The target is a DcrB-related protein from Pantoea anthophila, possibly a single domain of it. The site spans strands, a helix and nearby loops, and the binder is a 71-residue minibinder.

Target sequence: MKNHLACLEGKVSFNEDVNVQNLDFIKFRTGQQISVSRDRLPEGNTFHDHISQQLSNAHKVFNRFNLVKMEKFAEQTPFTDVIHIIYNFSSGPAAEQRAWQVTYACLFANEKIMNFTSVYPDEEAMKNESNRLYHCVTNFIMNKN

Starting binder: RIRIITLDAEEAREAMDELEEEGYSVLGAFFFTDDDGDPTIVLIFSRKSDDDDDDDDDDIDIIILIVNFNS

Predicted starting complex, target first:
Amino acid sequence: MKNHLACLEGKVSFNEDVNVQNLDFIKFRTGQQISVSRDRLPEGNTFHDHISQQLSNAHKVFNRFNLVKMEKFAEQTPFTDVIHIIYNFSSGPAAEQRAWQVTYACLFANEKIMNFTSVYPDEEAMKNESNRLYHCVTNFIMNKN
Amino acid sequence: RIRIITLDAEEAREAMDELEEEGYSVLGAFFFTDDDGDPTIVLIFSRKSDDDDDDDDDDIDIIILIVNFNS
Repeated sequence: MKNHLACLEGKVSFNEDVNVQNLDFIKFRTGQQISVSRDRLPEGNTFHDHISQQLSNAHKVFNRFNLVKMEKFAEQTPFTDVIHIIYNFSSGPAAEQRAWQVTYACLFANEKIMNFTSVYPDEEAMKNESNRLYHCVTNFIMNKN
Repeated sequence: RIRIITLDAEEAREAMDELEEEGYSVLGAFFFTDDDGDPTIVLIFSRKSDDDDDDDDDDIDIIILIVNFNS
């Protein structure tokens, strides 16, 4: 049961349960964006099955959803486990207009998930600009507190 | 300007079609687990609030869809 907001600057408590979600956005001068979001692994779920369920839910929402990659990311990171996810979906009236989303889902502290995400207007942009997202995951430095 | 709308999956699919017609692009889809353990997708759409009368690049329209699943 959570009844408070805790942020960088401080804390506030409420007399009721609250759900707090945080999104961080990083915008590069080239126009590329990286987003950071947080999730939790429910008890009784494996990390892989949790991510698989999320992708199944995405399929219900996106038109012409196409899962391109869902693989364990085997390179060394500060996270316990990382799944590299690439999918695309219709982003406009023309069939060729597709958005490409890349997410590194990063498990840590047994049940916490940090997602690093970028969205690209096409596959070429994804291939040309994906190194920034890769850098976030491989060079992340985790706080000890 | 930011608008936040809570929808189910079918409503969200319809809303996405409308938003694409209105010039919105997907900023991202973010997956959360709510307090009851149920899945939620937050979809963020943006478009430039460019009425072509100035060069203010800080004007953007944001629509956030909170998609709840009951399965």

All structures and outcomes here are computed predictions, and nothing is measured in a lab. Each candidate makes changes to the best binder so far, called the parent, and replaces it only if it ranks better.

## Candidate 1

Q: Are Ala12 to Lys, Thr33 to Val and Ile41 to Met worth making?

A: Probably not; binding is predicted to fall. Val cannot make Thr33's side-chain hydrogen bonds to target Asp39 and Arg40, but the binder cannot be placed reliably, so the cause is uncertain.

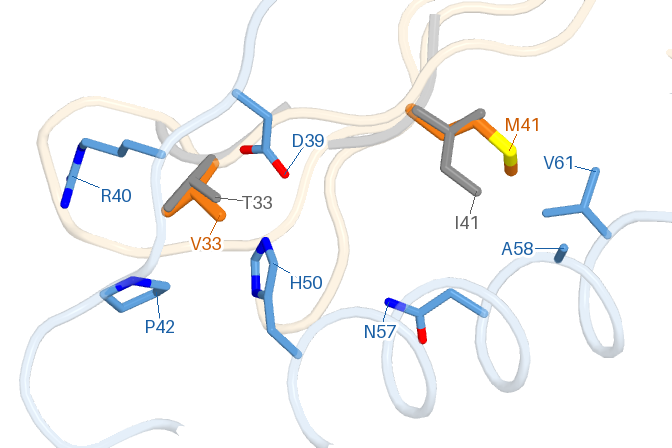
Thr33 to Val and Ile41 to Met (old gray, new orange), with target Asp39, Arg40 and Asn57 (blue). These views use one predicted model apiece and draw its polar contacts as dashes; the description keeps to bonds found in a majority of the models.

## Candidate 2

Q: Is Arg13 to Lys neutral for binding?

A: Yes, it is predicted to be neutral. Lys keeps the hydrogen bond to target Asn63 and drops those to the backbone of target His59, Lys60 and Phe62, which therefore seem dispensable.

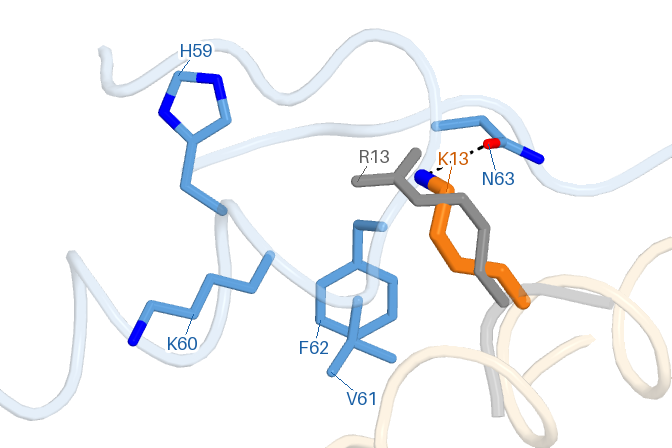
Arg13 to Lys, with target His59 through Asn63.

## Candidate 3

Q: How do Ala12 to Gly, Arg13 to Lys, Leu27 to Ile and Phe32 to Tyr affect the favorability of binding?

A: It is predicted to stay about level. Tyr32 keeps target Gln21 and Leu23 but leaves Ser37 and Arg38. Binder Phe31 gains a backbone hydrogen bond while binder Asp34 loses one, so the effects may cancel.

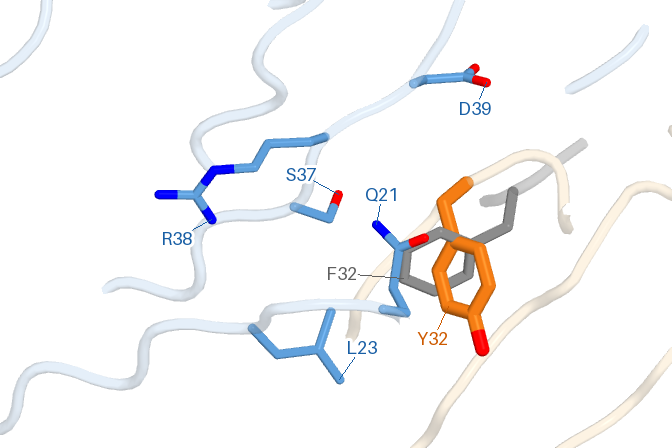
Phe32 to Tyr, with target Gln21, Leu23, Ser37 and Arg38.

## Candidate 4

Q: Are Phe30 to Tyr, Phe31 to Lys and Pro39 to Ser worthwhile?

A: Probably not; predicted binding falls sharply, and no reliable arrangement emerges. In the parent, Phe30 lies on the target's strands around Leu23, and Phe31 on its helix at Gln54 and Ala58. Burying a hydroxyl or a charge there may be costly.

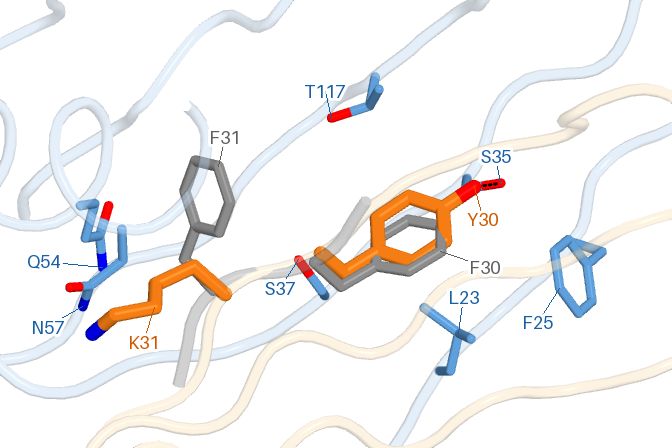
Phe30 to Tyr and Phe31 to Lys, with target Leu23, Ser37 and Gln54.

## Candidate 5

Q: Is Gly37 to Asp a neutral change?

A: No, it is predicted to help, and it carries forward. Gly only grazes target Arg40, whereas Asp forms a salt bridge with it and rests against target Pro42. The charge pairing probably explains the gain.

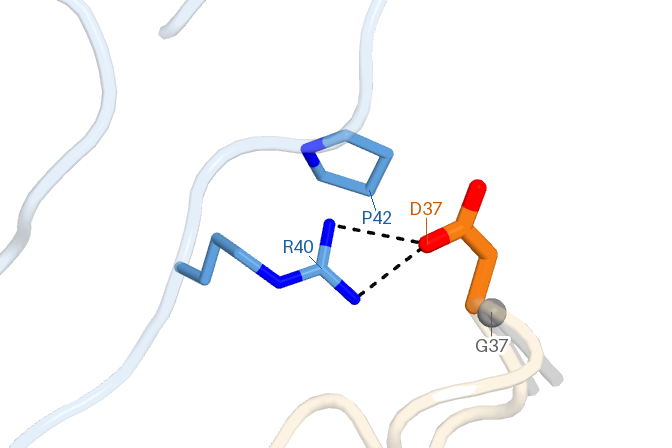
Gly37 to Asp, with target Arg40 and Pro42.

## Candidate 6

Q: What does Asp37 to Arg do to the favorability of binding?

A: It is predicted to go down. Arg still touches target Pro42, but the salt bridge to target Arg40 disappears, as does binder Thr33's hydrogen bond to that residue's backbone. The two positive charges likely repel.

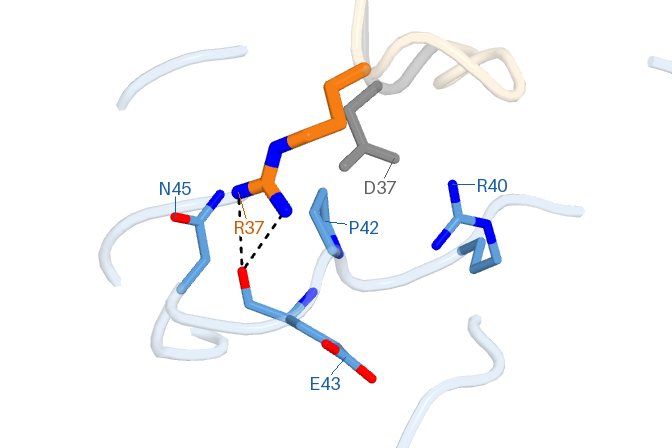
Asp37 to Arg, with target Arg40 and Pro42.

## Candidate 7

Q: Is Arg13 to Lys worth making in this parent?

A: Not for binding; no change is expected. Lys holds target Asn63 and the Phe62 backbone, and losing Arg's other hydrogen bonds again seems harmless.

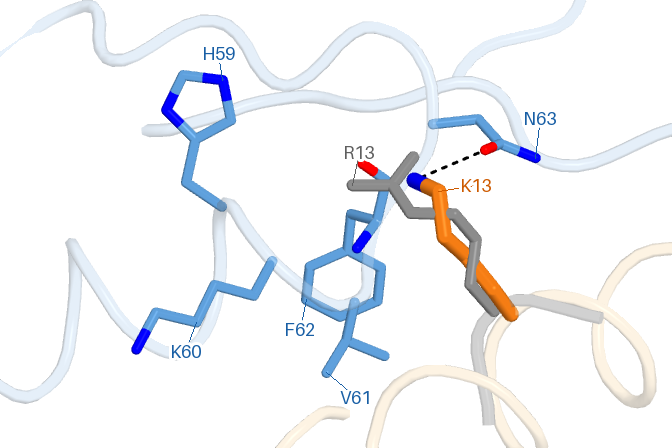
Arg13 to Lys, with target His59, Lys60, Phe62 and Asn63.

## Candidate 8

Q: Are Arg13 to Lys and Pro39 to Gln neutral together?

A: No, they are predicted to be beneficial, and both carry forward. Lys13 alone is neutral in this parent, which points to Gln39. Pro skims target Asn57, and Gln also reaches target His50 and Gln54, though too lightly to explain the gain.

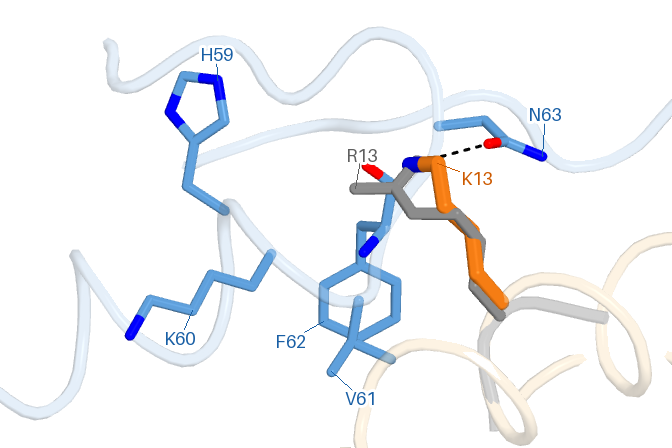
Arg13 to Lys, with target His59 through Asn63.

## Candidate 9

Q: How does binding respond to Thr33 to Lys and Ile41 to Met?

A: It is predicted to become less favorable. Lys33 keeps the backbone hydrogen bond to target Asp39 but lacks Thr's hydroxyl bonds to Asp39 and the Arg40 backbone. Met41 shifts from target Asn57 and Ala58 to Val61. Either change could be responsible.

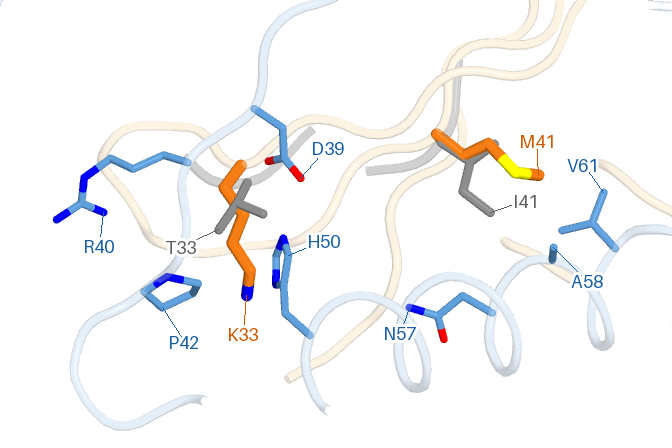
Thr33 to Lys and Ile41 to Met, with target Asp39, Arg40 and Val61.

## Candidate 10

Q: Is Ala12 to Ile worth it?

A: Probably not; weaker binding is predicted. Ile sits more fully against target Val61, but binder Lys13, Asp17 and Thr33 lose hydrogen bonds. The extra bulk may nudge the binder's helix out of position.

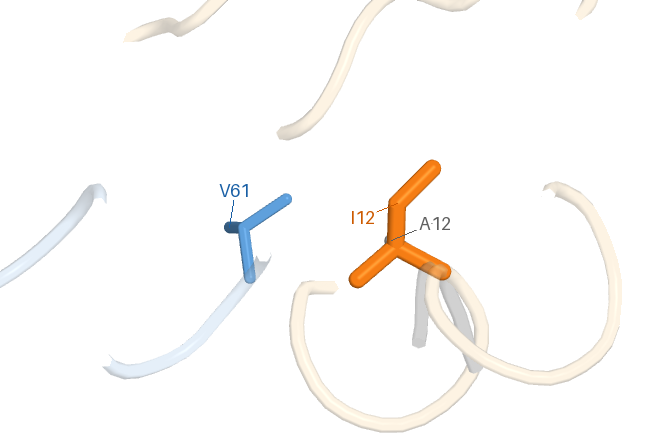
Ala12 to Ile, with target Val61.

## Candidate 11

Q: Are Glu20 to Gln, Asp35 to Phe and Ile41 to Leu neutral?

A: No, predicted binding improves, and all three carry forward. Asp35 makes little contact from its loop, whereas Phe lies against target Val18 and Asn19. Gln20 moves a hydrogen bond from the backbone of target Gly92 to that of Ser90, and Leu41 shifts to target Val61. The new ring may help, but its share is not isolated.

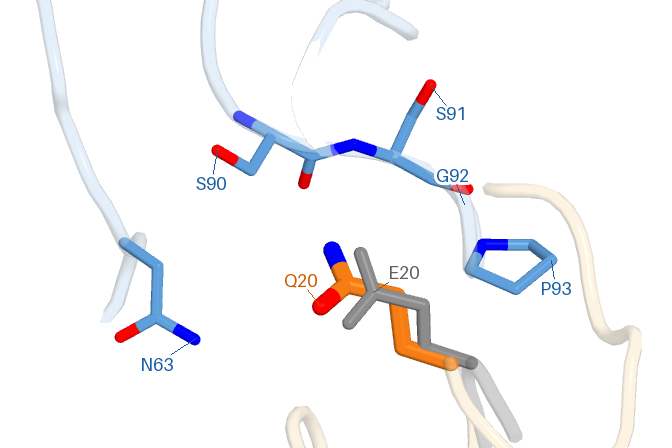
Glu20 to Gln, with target Ser90, Ser91 and Gly92.

## Candidate 12

Q: How do Ala9 to Leu, Met16 to Tyr, Asp37 to Ser and Phe69 to Tyr affect the favorability of binding?

A: It is expected to drop. Leu9 gains packing against target Lys60 and Val61, and both tyrosines hydrogen-bond to the target's backbone. However, Tyr16 leaves target Val61 and Ser37 gives up the salt bridge to target Arg40, losses that may outweigh the additions.

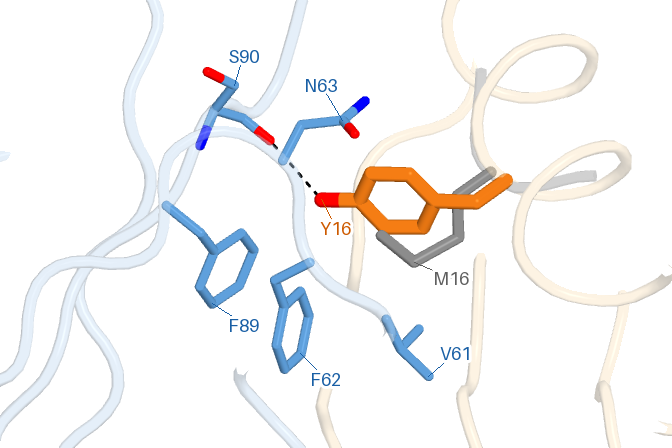
Met16 to Tyr, with target Val61, Phe62 and Ser90.

## Candidate 13

Q: Are Phe32 to Glu and Phe35 to Glu worth making?

A: Probably not; binding is predicted to weaken. The parent's Phe32 rests on target Gln21, and its Phe35 on target Val18 and Asn19. Both glutamates merely brush the target, so lost packing is a plausible cause.

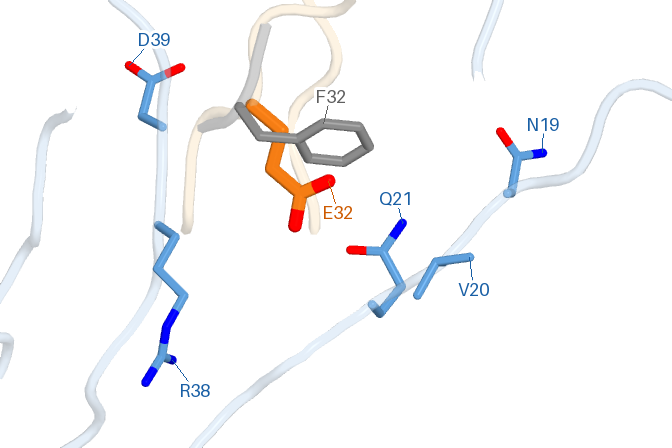
Phe32 to Glu, with target Gln21, Arg38 and Asp39.

## Candidate 14

Q: Are Met16 to Val, Gln20 to His, Ala29 to Gln and Phe30 to Leu neutral together?

A: Yes, predicted binding is about the same. Val16 keeps target Phe62, and Leu30 keeps target Leu23 and Ser37, though both cover less surface. His20 preserves the hydrogen bond to target Ser90, and Gln29 bonds to target Tyr87 where Ala's backbone bonds to Gln101. Enough of the original chemistry seems to survive.

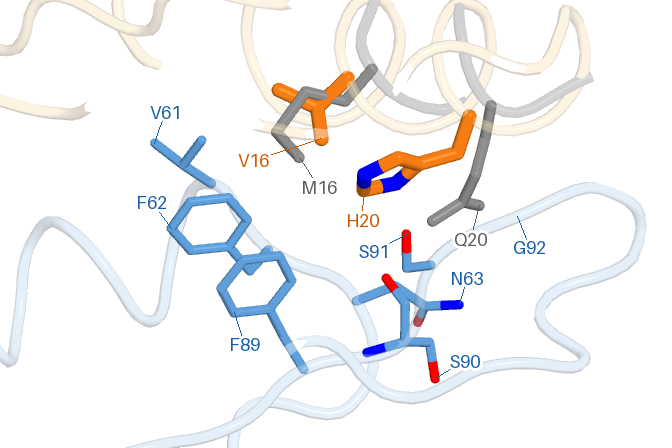
Gln20 to His and Met16 to Val, with target Phe62, Phe89 and Ser90.

## Candidate 15

Q: What do Met16 to Tyr, Val26 to Leu, Phe31 to Glu and Gln39 to Thr do to binding?

A: It is predicted to become far less favorable. Glu31 loses target Ala58, and Thr39 loses Gln's hold on target Gln53, Gln54 and Asn57. Tyr16 bonds to target Ser90 in place of binder Gln20, while Leu26 adds target Phe62. A looser grip on the target's helix may be the main cost.

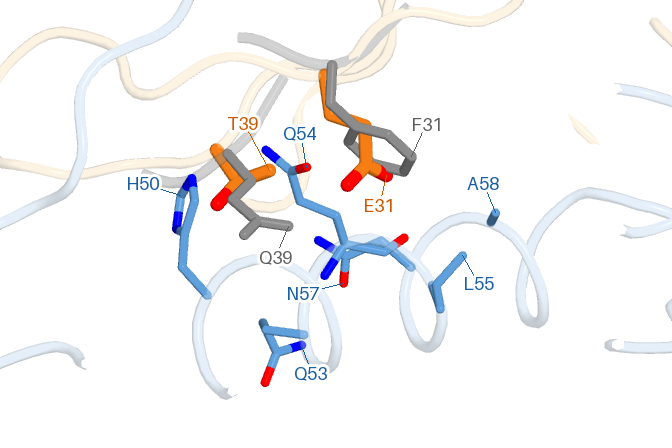
Phe31 to Glu and Gln39 to Thr, with target Gln54, Asn57 and Ala58.

## Candidate 16

Q: Are Ala12 to Gly, Asp17 to Glu, Gly28 to Ile and Phe32 to Glu worthwhile?

A: Probably, yes. A gain in binding is predicted, and all four carry forward. Ile28 reaches target Phe25 and Ser35, which Gly cannot, and Glu32 trades packing on target Gln21 for a hydrogen bond. These gains may outweigh the hydrogen bonds lost from binder positions 17 and 29. Gly12, like Ala, only skims target Val61.

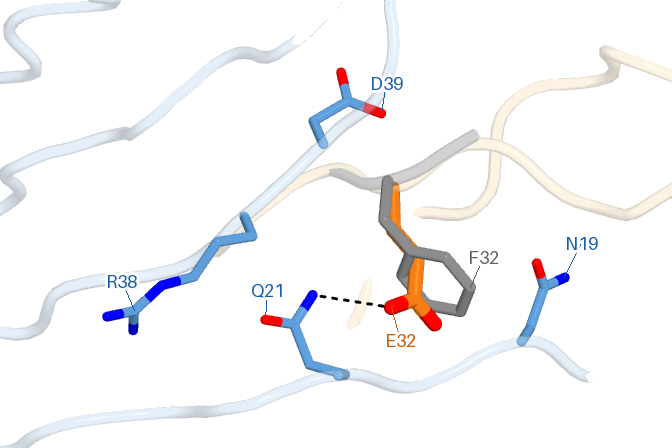
Phe32 to Glu, with target Asn19 and Gln21.

## Candidate 17

Q: Are Phe30 to Trp, Phe35 to Met and Phe69 to Leu neutral?

A: No, they are predicted to be very detrimental. Trp30 loses target Gln21, Met35 abandons the target loop around Val18 for Arg40, and Leu69 loses target Lys60 and Val61. Binder Ile28 also slides off target Phe25, perhaps displaced by the larger Trp, but no single change can be blamed.

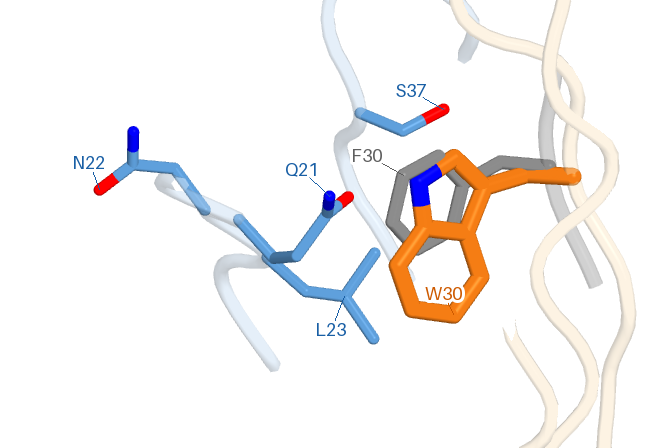
Phe30 to Trp, with target Gln21, Leu23 and Ser37.

## What this target wants

Candidate 16 is the best design overall, with predicted binding far better than the starting binder's.

Final binder: RIRIITLDAEEGKEAMEELQEEGYSVLIAFFETDFDDDQTLVLIFSRKSDDDDDDDDDDIDIIILIVNFNS

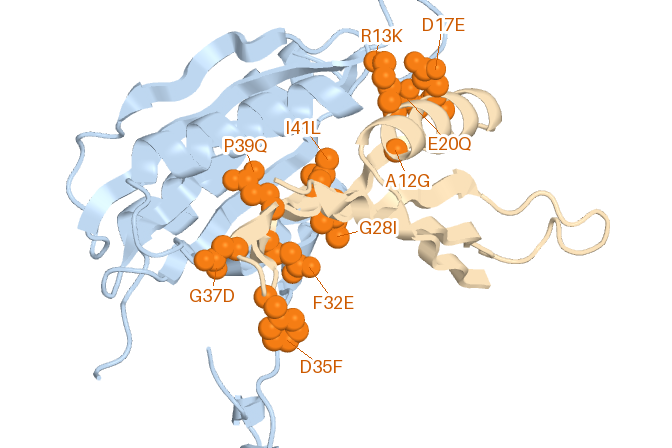
The final complex, with the target pale blue, the binder pale orange and side chains that differ from the start as orange spheres.

The predictions favor broad hydrophobic contact. Binder Met16, Val26, Leu41, Leu43 and Phe69 cover the patch formed by target Val61, Phe62 and Phe89. Binder Ile28 and Phe30 lie on the target's strands, Phe31 on its helix and Phe35 on its loop around Val18.

They also favor matched polar groups. The clearest case is an acid at binder position 37, facing target Arg40, followed by Gln at binder position 39, along the target's helix. Binder Thr33 offers a small hydroxyl to target Asp39 and Arg40, and binder Gln20 donates a hydrogen bond to target Ser90. Binder position 13 accepts either Arg or Lys.

Single changes argue against Arg at binder position 37 and a bulky residue such as Ile at 12. With less certainty, because the changes come in groups, the predictions also disfavor replacing Thr33, or placing a charge at 31, Tyr or Trp at 30, or Tyr at 16.